# Mutating a minibinder against molybdopterin synthase sulfur carrier subunit

Target, molybdopterin synthase sulfur carrier subunit: MRSGVLVRVPHALREYTNGQDEVLLEALDVASLLRSLDATFPGIRDRVVDETGQPRRYVNVFVNEDLVRGDFEAARLHPGDVVHILPSVAGG

Starting binder: MLEEMREKLRRFRRIRFPEPMRSLLADAERAFEEIEALARGGSGEAIEEYYERAEELEDVLEFFEEYLERKRR

Predicted complex (target, then binder):
């Protein structure tokens, strides 16, 4: 049982995490998680959301197996959750 | 690298994933077909796009693997 939230980092963003494919952080929601991630690895948040906090169209964020559609402040997190930052592979 | 991706996709196709993962798997299969087409292209731009898209697909395949690992308990 981990005490925080595990962030799975896609290949394209590992330059920001010094090559780490996962990072363990504490956060109560996805928006806070991204801010904490950026505090540790400056610049990474801008790759996930725009200046208004909206997710970039080429990025999908999952909490466990559930897609988070865009209200990252309302996306609650609990210890043991895994947040996946994934590239969009949809062709359309 | 393509052979490993193909084998993973064949395995995942036999598994009933919940939504939205099932829709994502369908997208991943289409992305794989597009990556195969890039591999047959010969230009430098096609080669760069091939590696970029293959890396993106690998991220998605890892997501499916990790889900299956969690379900094993």
């Amino acid at each position: 049982m981990r005490s925080g939230v595990l962030v799975r980092v896609p290949h394209a963003l590992r330059e920001y995490t010094n090559g780490q494919d996962e990072v363990l952080l504490e956060a109560l929601d996805v928006a806070s998680l991204l801010r904490s991630l950026d505090a540790t690895f400056p610049g990474i948040r801008d790759r996930v959301v725009d200046e208004t906090g909206q997710p970039r169209r080429y990025v999908n964020v999952f909490v466990n197996e559930d897609l988070v559609r865009g209200d990252f402040e309302a996306a609650r997190l609990h210890p043991g959750d895994v947040v996946h930052i994934l590239p969009s592979v949809a062709g359309g | 690298m393509l052979e490993e991706m193909r084998e993973k996709l064949r395995r995942f196709r036999r598994i009933r994933f919940p939504e939205p993962m099932r829709s994502l798997l369908a997208d991943a299969e289409r992305a794989f077909e597009e990556i195969e087409a890039l591999a047959r292209g010969g230009s430098g731009e096609a080669i760069e796009e091939y590696y970029e898209r293959a890396e993106e697909l690998e991220d998605v395949l890892e997501f499916f693997e990790e889900y299956l690992e969690r379900k094993r308990r």

All structures and binding effects described here come from computation, and none is an experimental result.

Round 1. What happens when the binder takes Val60 to Ser and Glu62 to Asp? Prediction: it becomes a much poorer binder, so the starting design remains the incumbent. Val60 rests against the target's Val89, which the small, polar serine only grazes. Glu62 forms salt bridges with the target's Arg8 and Arg14, while the shorter aspartate finds no lasting partner. Either change could be responsible.

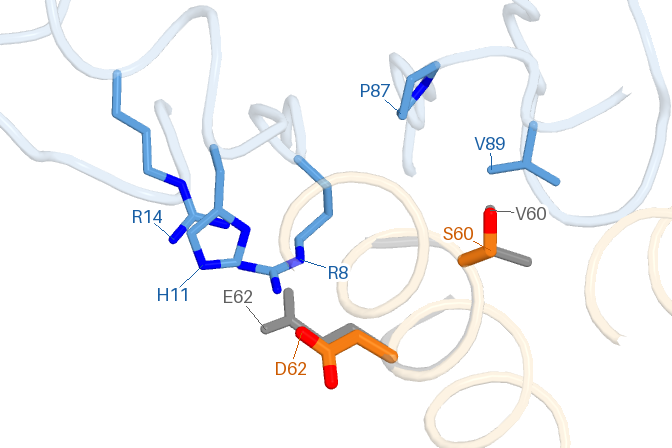
Val60 to Ser and Glu62 to Asp, with old side chains in gray, new ones in orange, and target Arg8, His11, Arg14, Pro87 and Val89 in blue. These views use one predicted model apiece and draw its polar contacts as dashes; the text follows the consensus of the predictions, so the two can differ.

Round 2. How do Asp27 to Trp, Ala31 to Phe and Glu66 to Asp affect binding? Prediction: they impair it severely. Trp27 extends its packing from target Ala90 to Val89, which Phe31, like alanine, only brushes. The binder's Asp66 retains the salt bridge to target Arg8 and adds a hydrogen bond to His84. The binder's Pro20 slips off target Phe62, so the large rings may shift their helix.

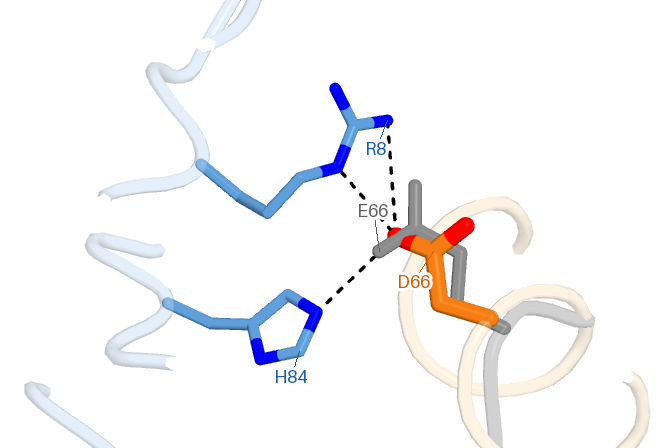
Glu66 to Asp beside target Arg8 and His84.

Round 3. What comes of Val60 to Met with Arg70 to Leu? Prediction: a large loss. Met60 still meets target Val89, and Leu70 settles against target Glu65, from which the binder's Met21 withdraws. Both replacements of Val60 have accompanied steep losses, hinting that its compact, branched shape matters, although neither was made alone.

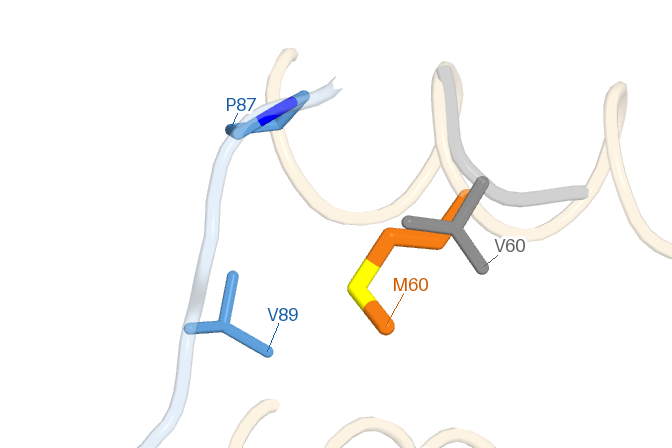
Val60 to Met beside target Pro87 and Val89.

Round 4. Are Arg53 to Ser, Asp59 to Ser and Phe63 to Leu favorable? Prediction: they are strongly unfavorable. Asp59 lies against the target's Pro10, His11 and Pro87 and hydrogen bonds to the His11 side chain and backbone, whereas serine keeps only the Pro10 contact. Leu63 reaches the same target residues as phenylalanine (Phe62, His84 and Leu86), and Ser53 gives up a faint touch on target Val89. The lost hydrogen bonds are a plausible cause, but the smaller residue at 63 may contribute.

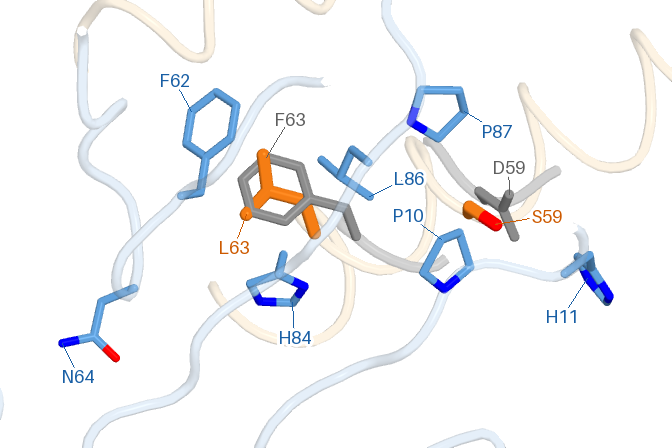
Asp59 to Ser and Phe63 to Leu among target Pro10, His11, Phe62, His84, Leu86 and Pro87.

Round 5. How does the binder fare with Asp27 to Leu, Glu55 to Met and Phe63 to Val? Prediction: binding is greatly impaired. Leu27 trades target Ala90 for Val89, and Met55 stays on target His11. Val63 holds on to target His84 and Leu86 but no longer reaches Phe62, and the binder's Glu62 loses its bridge to target Arg14. With round 4, this suggests that the patch under position 63 prefers a broad aromatic ring.

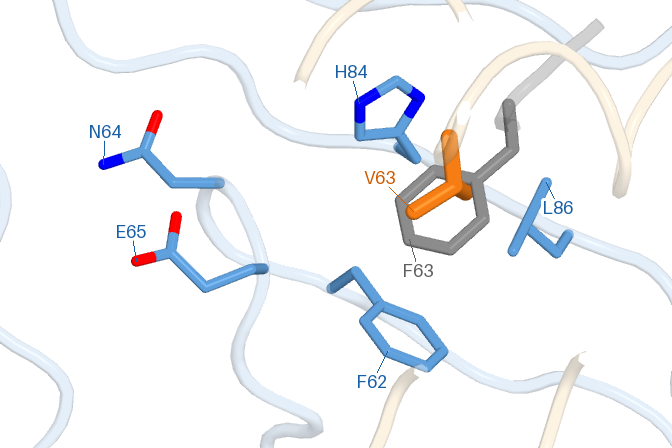
Phe63 to Val near target Phe62, His84 and Leu86.

Round 6. What is the effect of Arg53 to Tyr and Glu58 to Asn? Prediction: the design is a poorer binder. Both positions sit at the edge of the interface. Tyr53 lacks arginine's fleeting contact with target Val89, and residue 58 skims target His11 before and after. These contacts do not explain the loss.

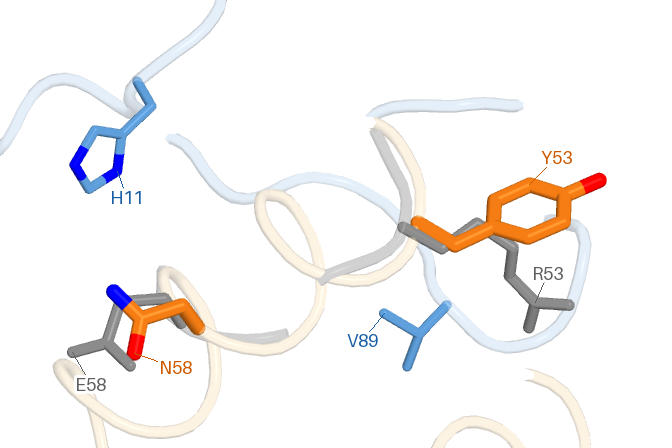
Arg53 to Tyr and Glu58 to Asn with target His11 and Val89.

Round 7. Do Met21 to Leu, Asp27 to Gln and Ala31 to Met improve binding? Prediction: they impair it. Leu21 preserves the contact with target Glu65, but Gln27 leaves target Ala90 and only grazes Val89. Met31 now leans on that valine, while the binder's Val60 loses it. The longer side chain may simply displace an existing contact.

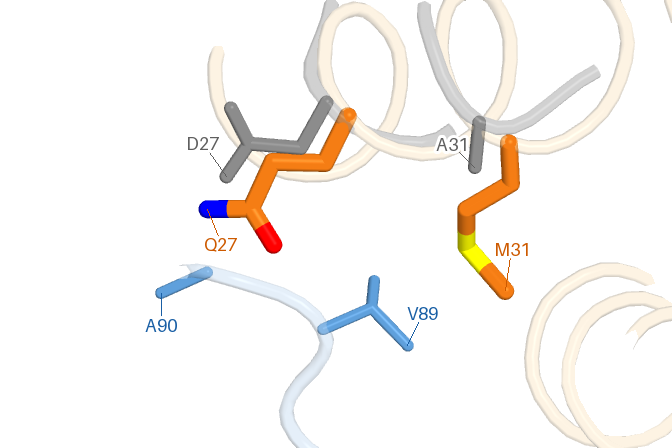
Asp27 to Gln and Ala31 to Met beside target Val89 and Ala90.

Round 8. What follows from Glu55 to Asp and Glu62 to Asp? Prediction: essentially no change, and the incumbent stays. Asp55 still lies against target His11, while Asp62 again fails to bridge to target Arg8 and Arg14. Those salt bridges therefore look dispensable, perhaps because water competes for exposed charges. This points to Val60 to Ser as the likelier source of the loss in round 1.

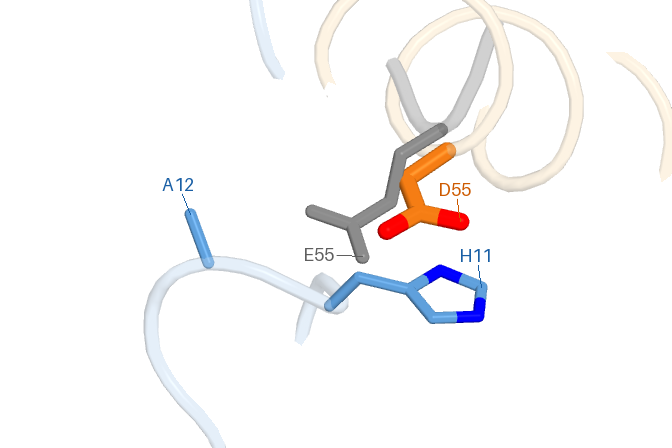
Glu55 to Asp beside target His11 and Ala12.

Round 9. Where do Pro20 to Asp and Glu29 to Ile leave the design? Prediction: it is a better binder and becomes the incumbent. Pro20 touched only target Phe62. Asp20 keeps that contact, packs against target Leu67, hydrogen bonds to its backbone and forms a salt bridge with target Arg69, though it sits near the like charge of target Asp66. Residue 29 has no lasting target contact in either form. The new polar contacts probably explain the gain, but Ile29 could act indirectly.

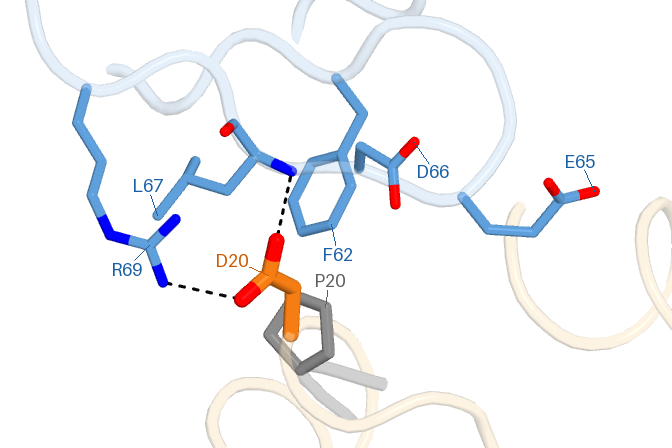
Pro20 to Asp with target Phe62, Glu65, Asp66, Leu67 and Arg69.

Round 10. On this incumbent, what do Met21 to Leu, Asp27 to Gln and Ala31 to Ile do? Prediction: they are highly unfavorable. Leu21 adds target Phe62 to its Glu65 contact, Gln27 exchanges target Ala90 for hydrogen bonds to Asn60 and the Val89 backbone, and Ile31 stays on Val89. Meanwhile the binder's Pro18 and Asp20 come away from target Glu65 and Phe62, respectively. As in round 7, the new contacts may come at the expense of the helix's overall fit.

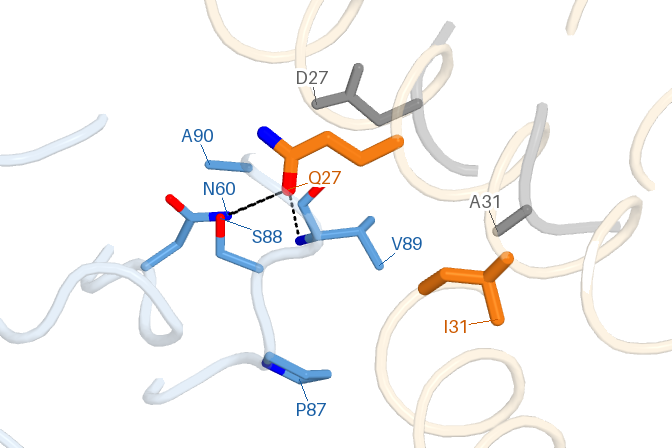
Asp27 to Gln and Ala31 to Ile near target Asn60, Pro87, Val89 and Ala90.

Round 11. How do Ser23 to Glu, Ala31 to Ser and Glu66 to Leu compare with the incumbent? Prediction: binding is about level, so none is carried forward. Glu23 gains a salt bridge to target Arg69, and the small Ser31 still fits against target Val89. Leu66 replaces the salt bridge to target Arg8 with packing, and the binder's Arg70 loses its bridge to target Glu65. These exchanges may cancel, or each may matter little.

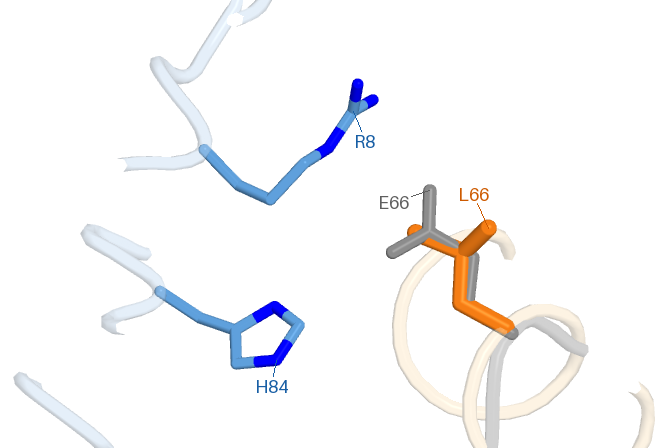
Glu66 to Leu beside target Arg8 and His84.

Round 12. What results from Asp20 to Ile, Glu56 to Trp and Tyr67 to Arg? Prediction: a much poorer binder. Ile20 still touches target Phe62 and Leu67, but its hydrocarbon side chain can make neither the hydrogen bond nor the salt bridge. Trp56 spreads from target Pro87 onto Val89 and Ala90, and Arg67 remains against target Glu65. The binder's Leu24, Asp27 and Ala31 all lose packing, so crowding by tryptophan may compound the loss at position 20.

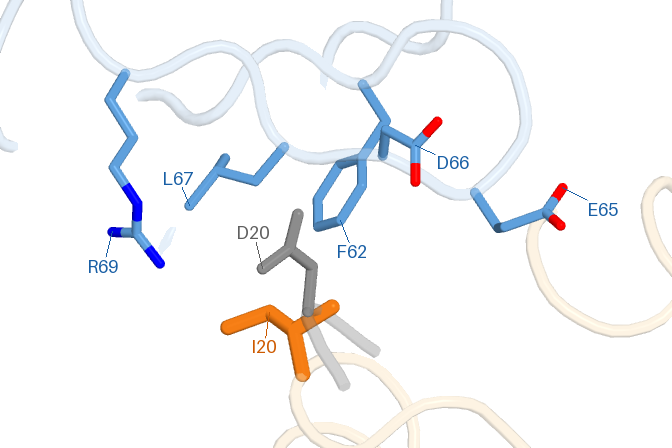
Asp20 to Ile with target Phe62, Asp66, Leu67 and Arg69.

Round 13. Does binding shift with Asp27 to Asn, Glu66 to Arg and Arg70 to Gln? Prediction: hardly at all, and the incumbent is retained. Asn27, similar in size to aspartate, stays on target Ala90. Arg66 lies against the like-charged target Arg8 but finds a salt bridge with target Glu22, while Gln70 gives up the bridge to target Glu65. Even a charge reversal seems tolerable at this edge of the site.

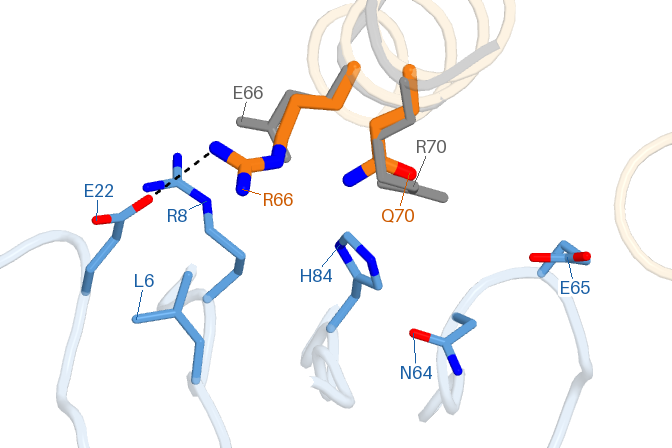
Glu66 to Arg and Arg70 to Gln near target Arg8, Glu22, Glu65 and His84.

Round 14. What do Asp20 to His and Glu55 to Tyr bring? Prediction: a steep loss. His20 keeps the packing and backbone hydrogen bond with target Leu67, but loses target Phe62 and the Arg69 salt bridge. Tyr55 remains on target His11. The backbone bond alone may be insufficient, with aspartate's size or charge also counting, though the bulkier residue at 55 could share the blame.

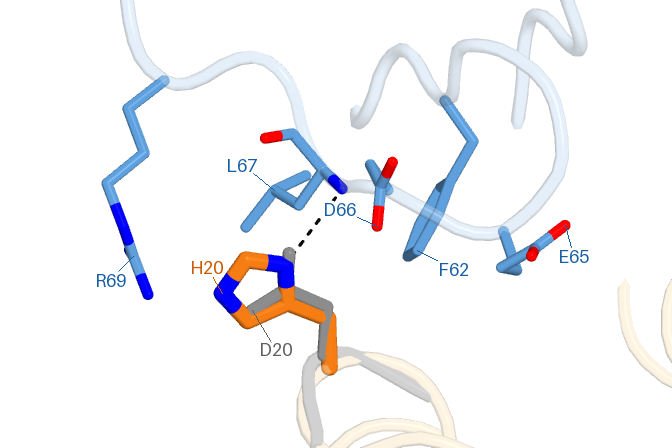
Asp20 to His with target Phe62, Leu67 and Arg69.

Round 15. How does the design respond to Glu34 to Arg, Phe63 to Tyr and Glu66 to Leu? Prediction: binding improves, and all three enter the incumbent. Glu34 had no stable partner, whereas the longer arginine donates a hydrogen bond to the backbone of target Val89. Tyr63 keeps the ring against target Phe62, His84 and Leu86 and adds a hydrogen bond to the Asn64 backbone. Leu66 packs against target Arg8 in place of the salt bridge. Leu66 also appeared in the neutral round 11, so the backbone bonds are tempting explanations, but neither is isolated.

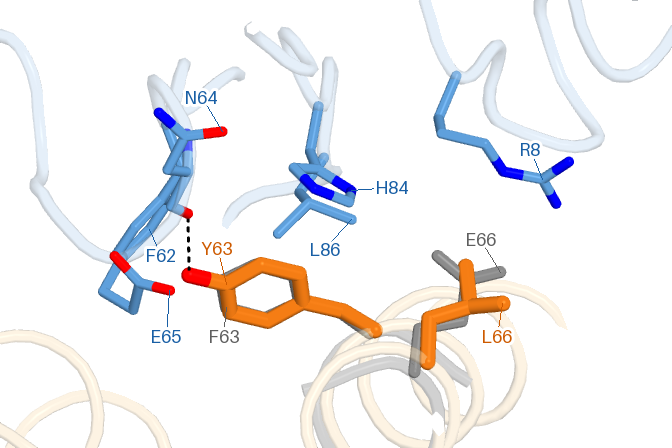
Phe63 to Tyr and Glu66 to Leu among target Arg8, Phe62, Asn64, His84 and Leu86.

Round 16. What is the outcome of Asp27 to Glu, Glu58 to Ser and Tyr63 to Phe? Prediction: neither gain nor loss, so the incumbent stands. Glu27 keeps target Ala90 but leaves Val89, and Ser58 just brushes target His11. Phe63 preserves the ring's packing without the bond to target Asn64. The ring thus seems to matter more than tyrosine's hydroxyl.

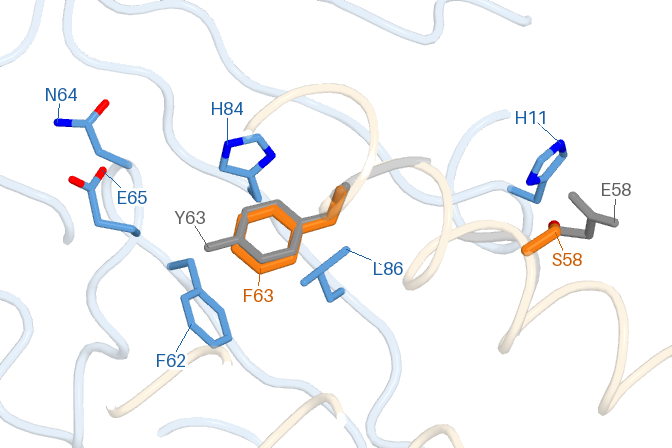
Tyr63 to Phe and Glu58 to Ser with target His11, Phe62, Asn64, His84 and Leu86.

Round 17. What do Ala31 to Ser, Glu56 to Asp and Glu58 to Ser change? Prediction: binding stays much the same, and they are not kept. Ser31 loosens its contact with target Val89, Asp56 still meets target Pro87, and Ser58 again skims target His11. The binder's Arg34 loses its bond to the Val89 backbone while Asp20 regains target Phe62, so that hydrogen bond does not appear essential either.

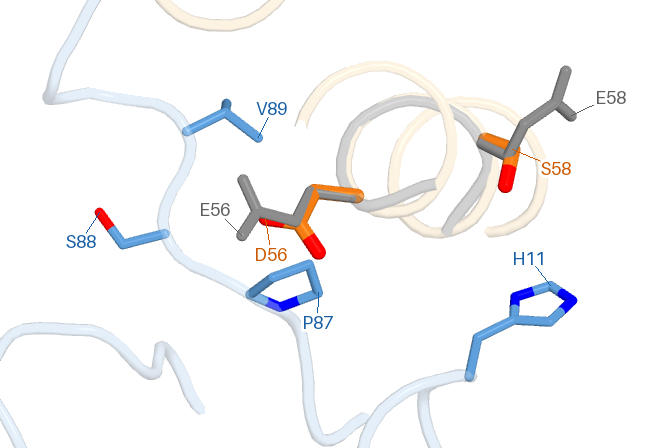
Glu56 to Asp and Glu58 to Ser near target His11, Pro87, Ser88 and Val89.

The best design comes from round 15. It is a better predicted binder than the start, has a confidently modelled interface, and carries Pro20 to Asp, Glu29 to Ile, Glu34 to Arg, Phe63 to Tyr and Glu66 to Leu.

Final binder: MLEEMREKLRRFRRIRFPEDMRSLLADAIRAFERIEALARGGSGEAIEEYYERAEELEDVLEYFELYLERKRR

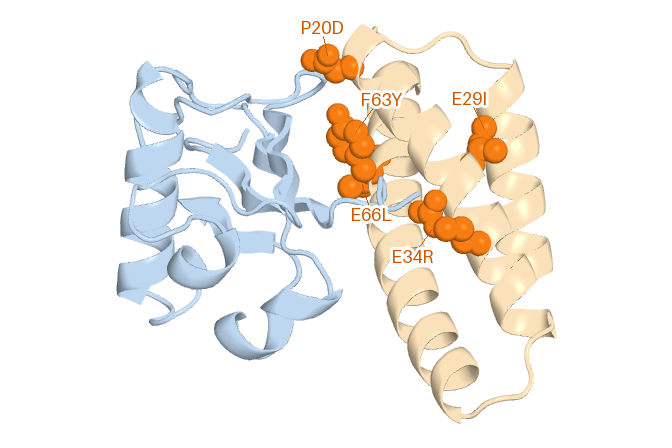
The final complex, with the target in pale blue, the binder in pale orange and side chains that differ from the start as orange spheres.

What does this target want from a binder? Every round combined mutations, so these preferences are inferences. The predictions favor an aromatic ring, Phe or Tyr, at binder position 63 over target Phe62, His84 and Leu86. Nearby they favor Asp59 hydrogen bonded to target His11 and a compact Val60 against target Val89. On the neighboring binder helix they favor Asp20 at the backbone of target Leu67, although its bridge to Arg69 is not among the final contacts, and a small Ala or Ser at 31. Met21, Leu24 and Tyr67 complete the packing around target Phe62 and Glu65. Arg34 and Leu66 belong to the best design, but neither is shown to help alone.

The predictions tolerate Asp, Asn or Glu at binder position 27, either acid at 55, 56 and 62, and Glu, Leu or Arg at 66, so salt bridges to target Arg8 appear optional. They weigh against shrinking 59 or 63, replacing Asp20 or Val60, and putting bulky hydrophobic side chains at 27, 31, 55 or 56. Leu21 with Gln27, and both replacements of Arg53, likewise appeared only in poorer predicted binders.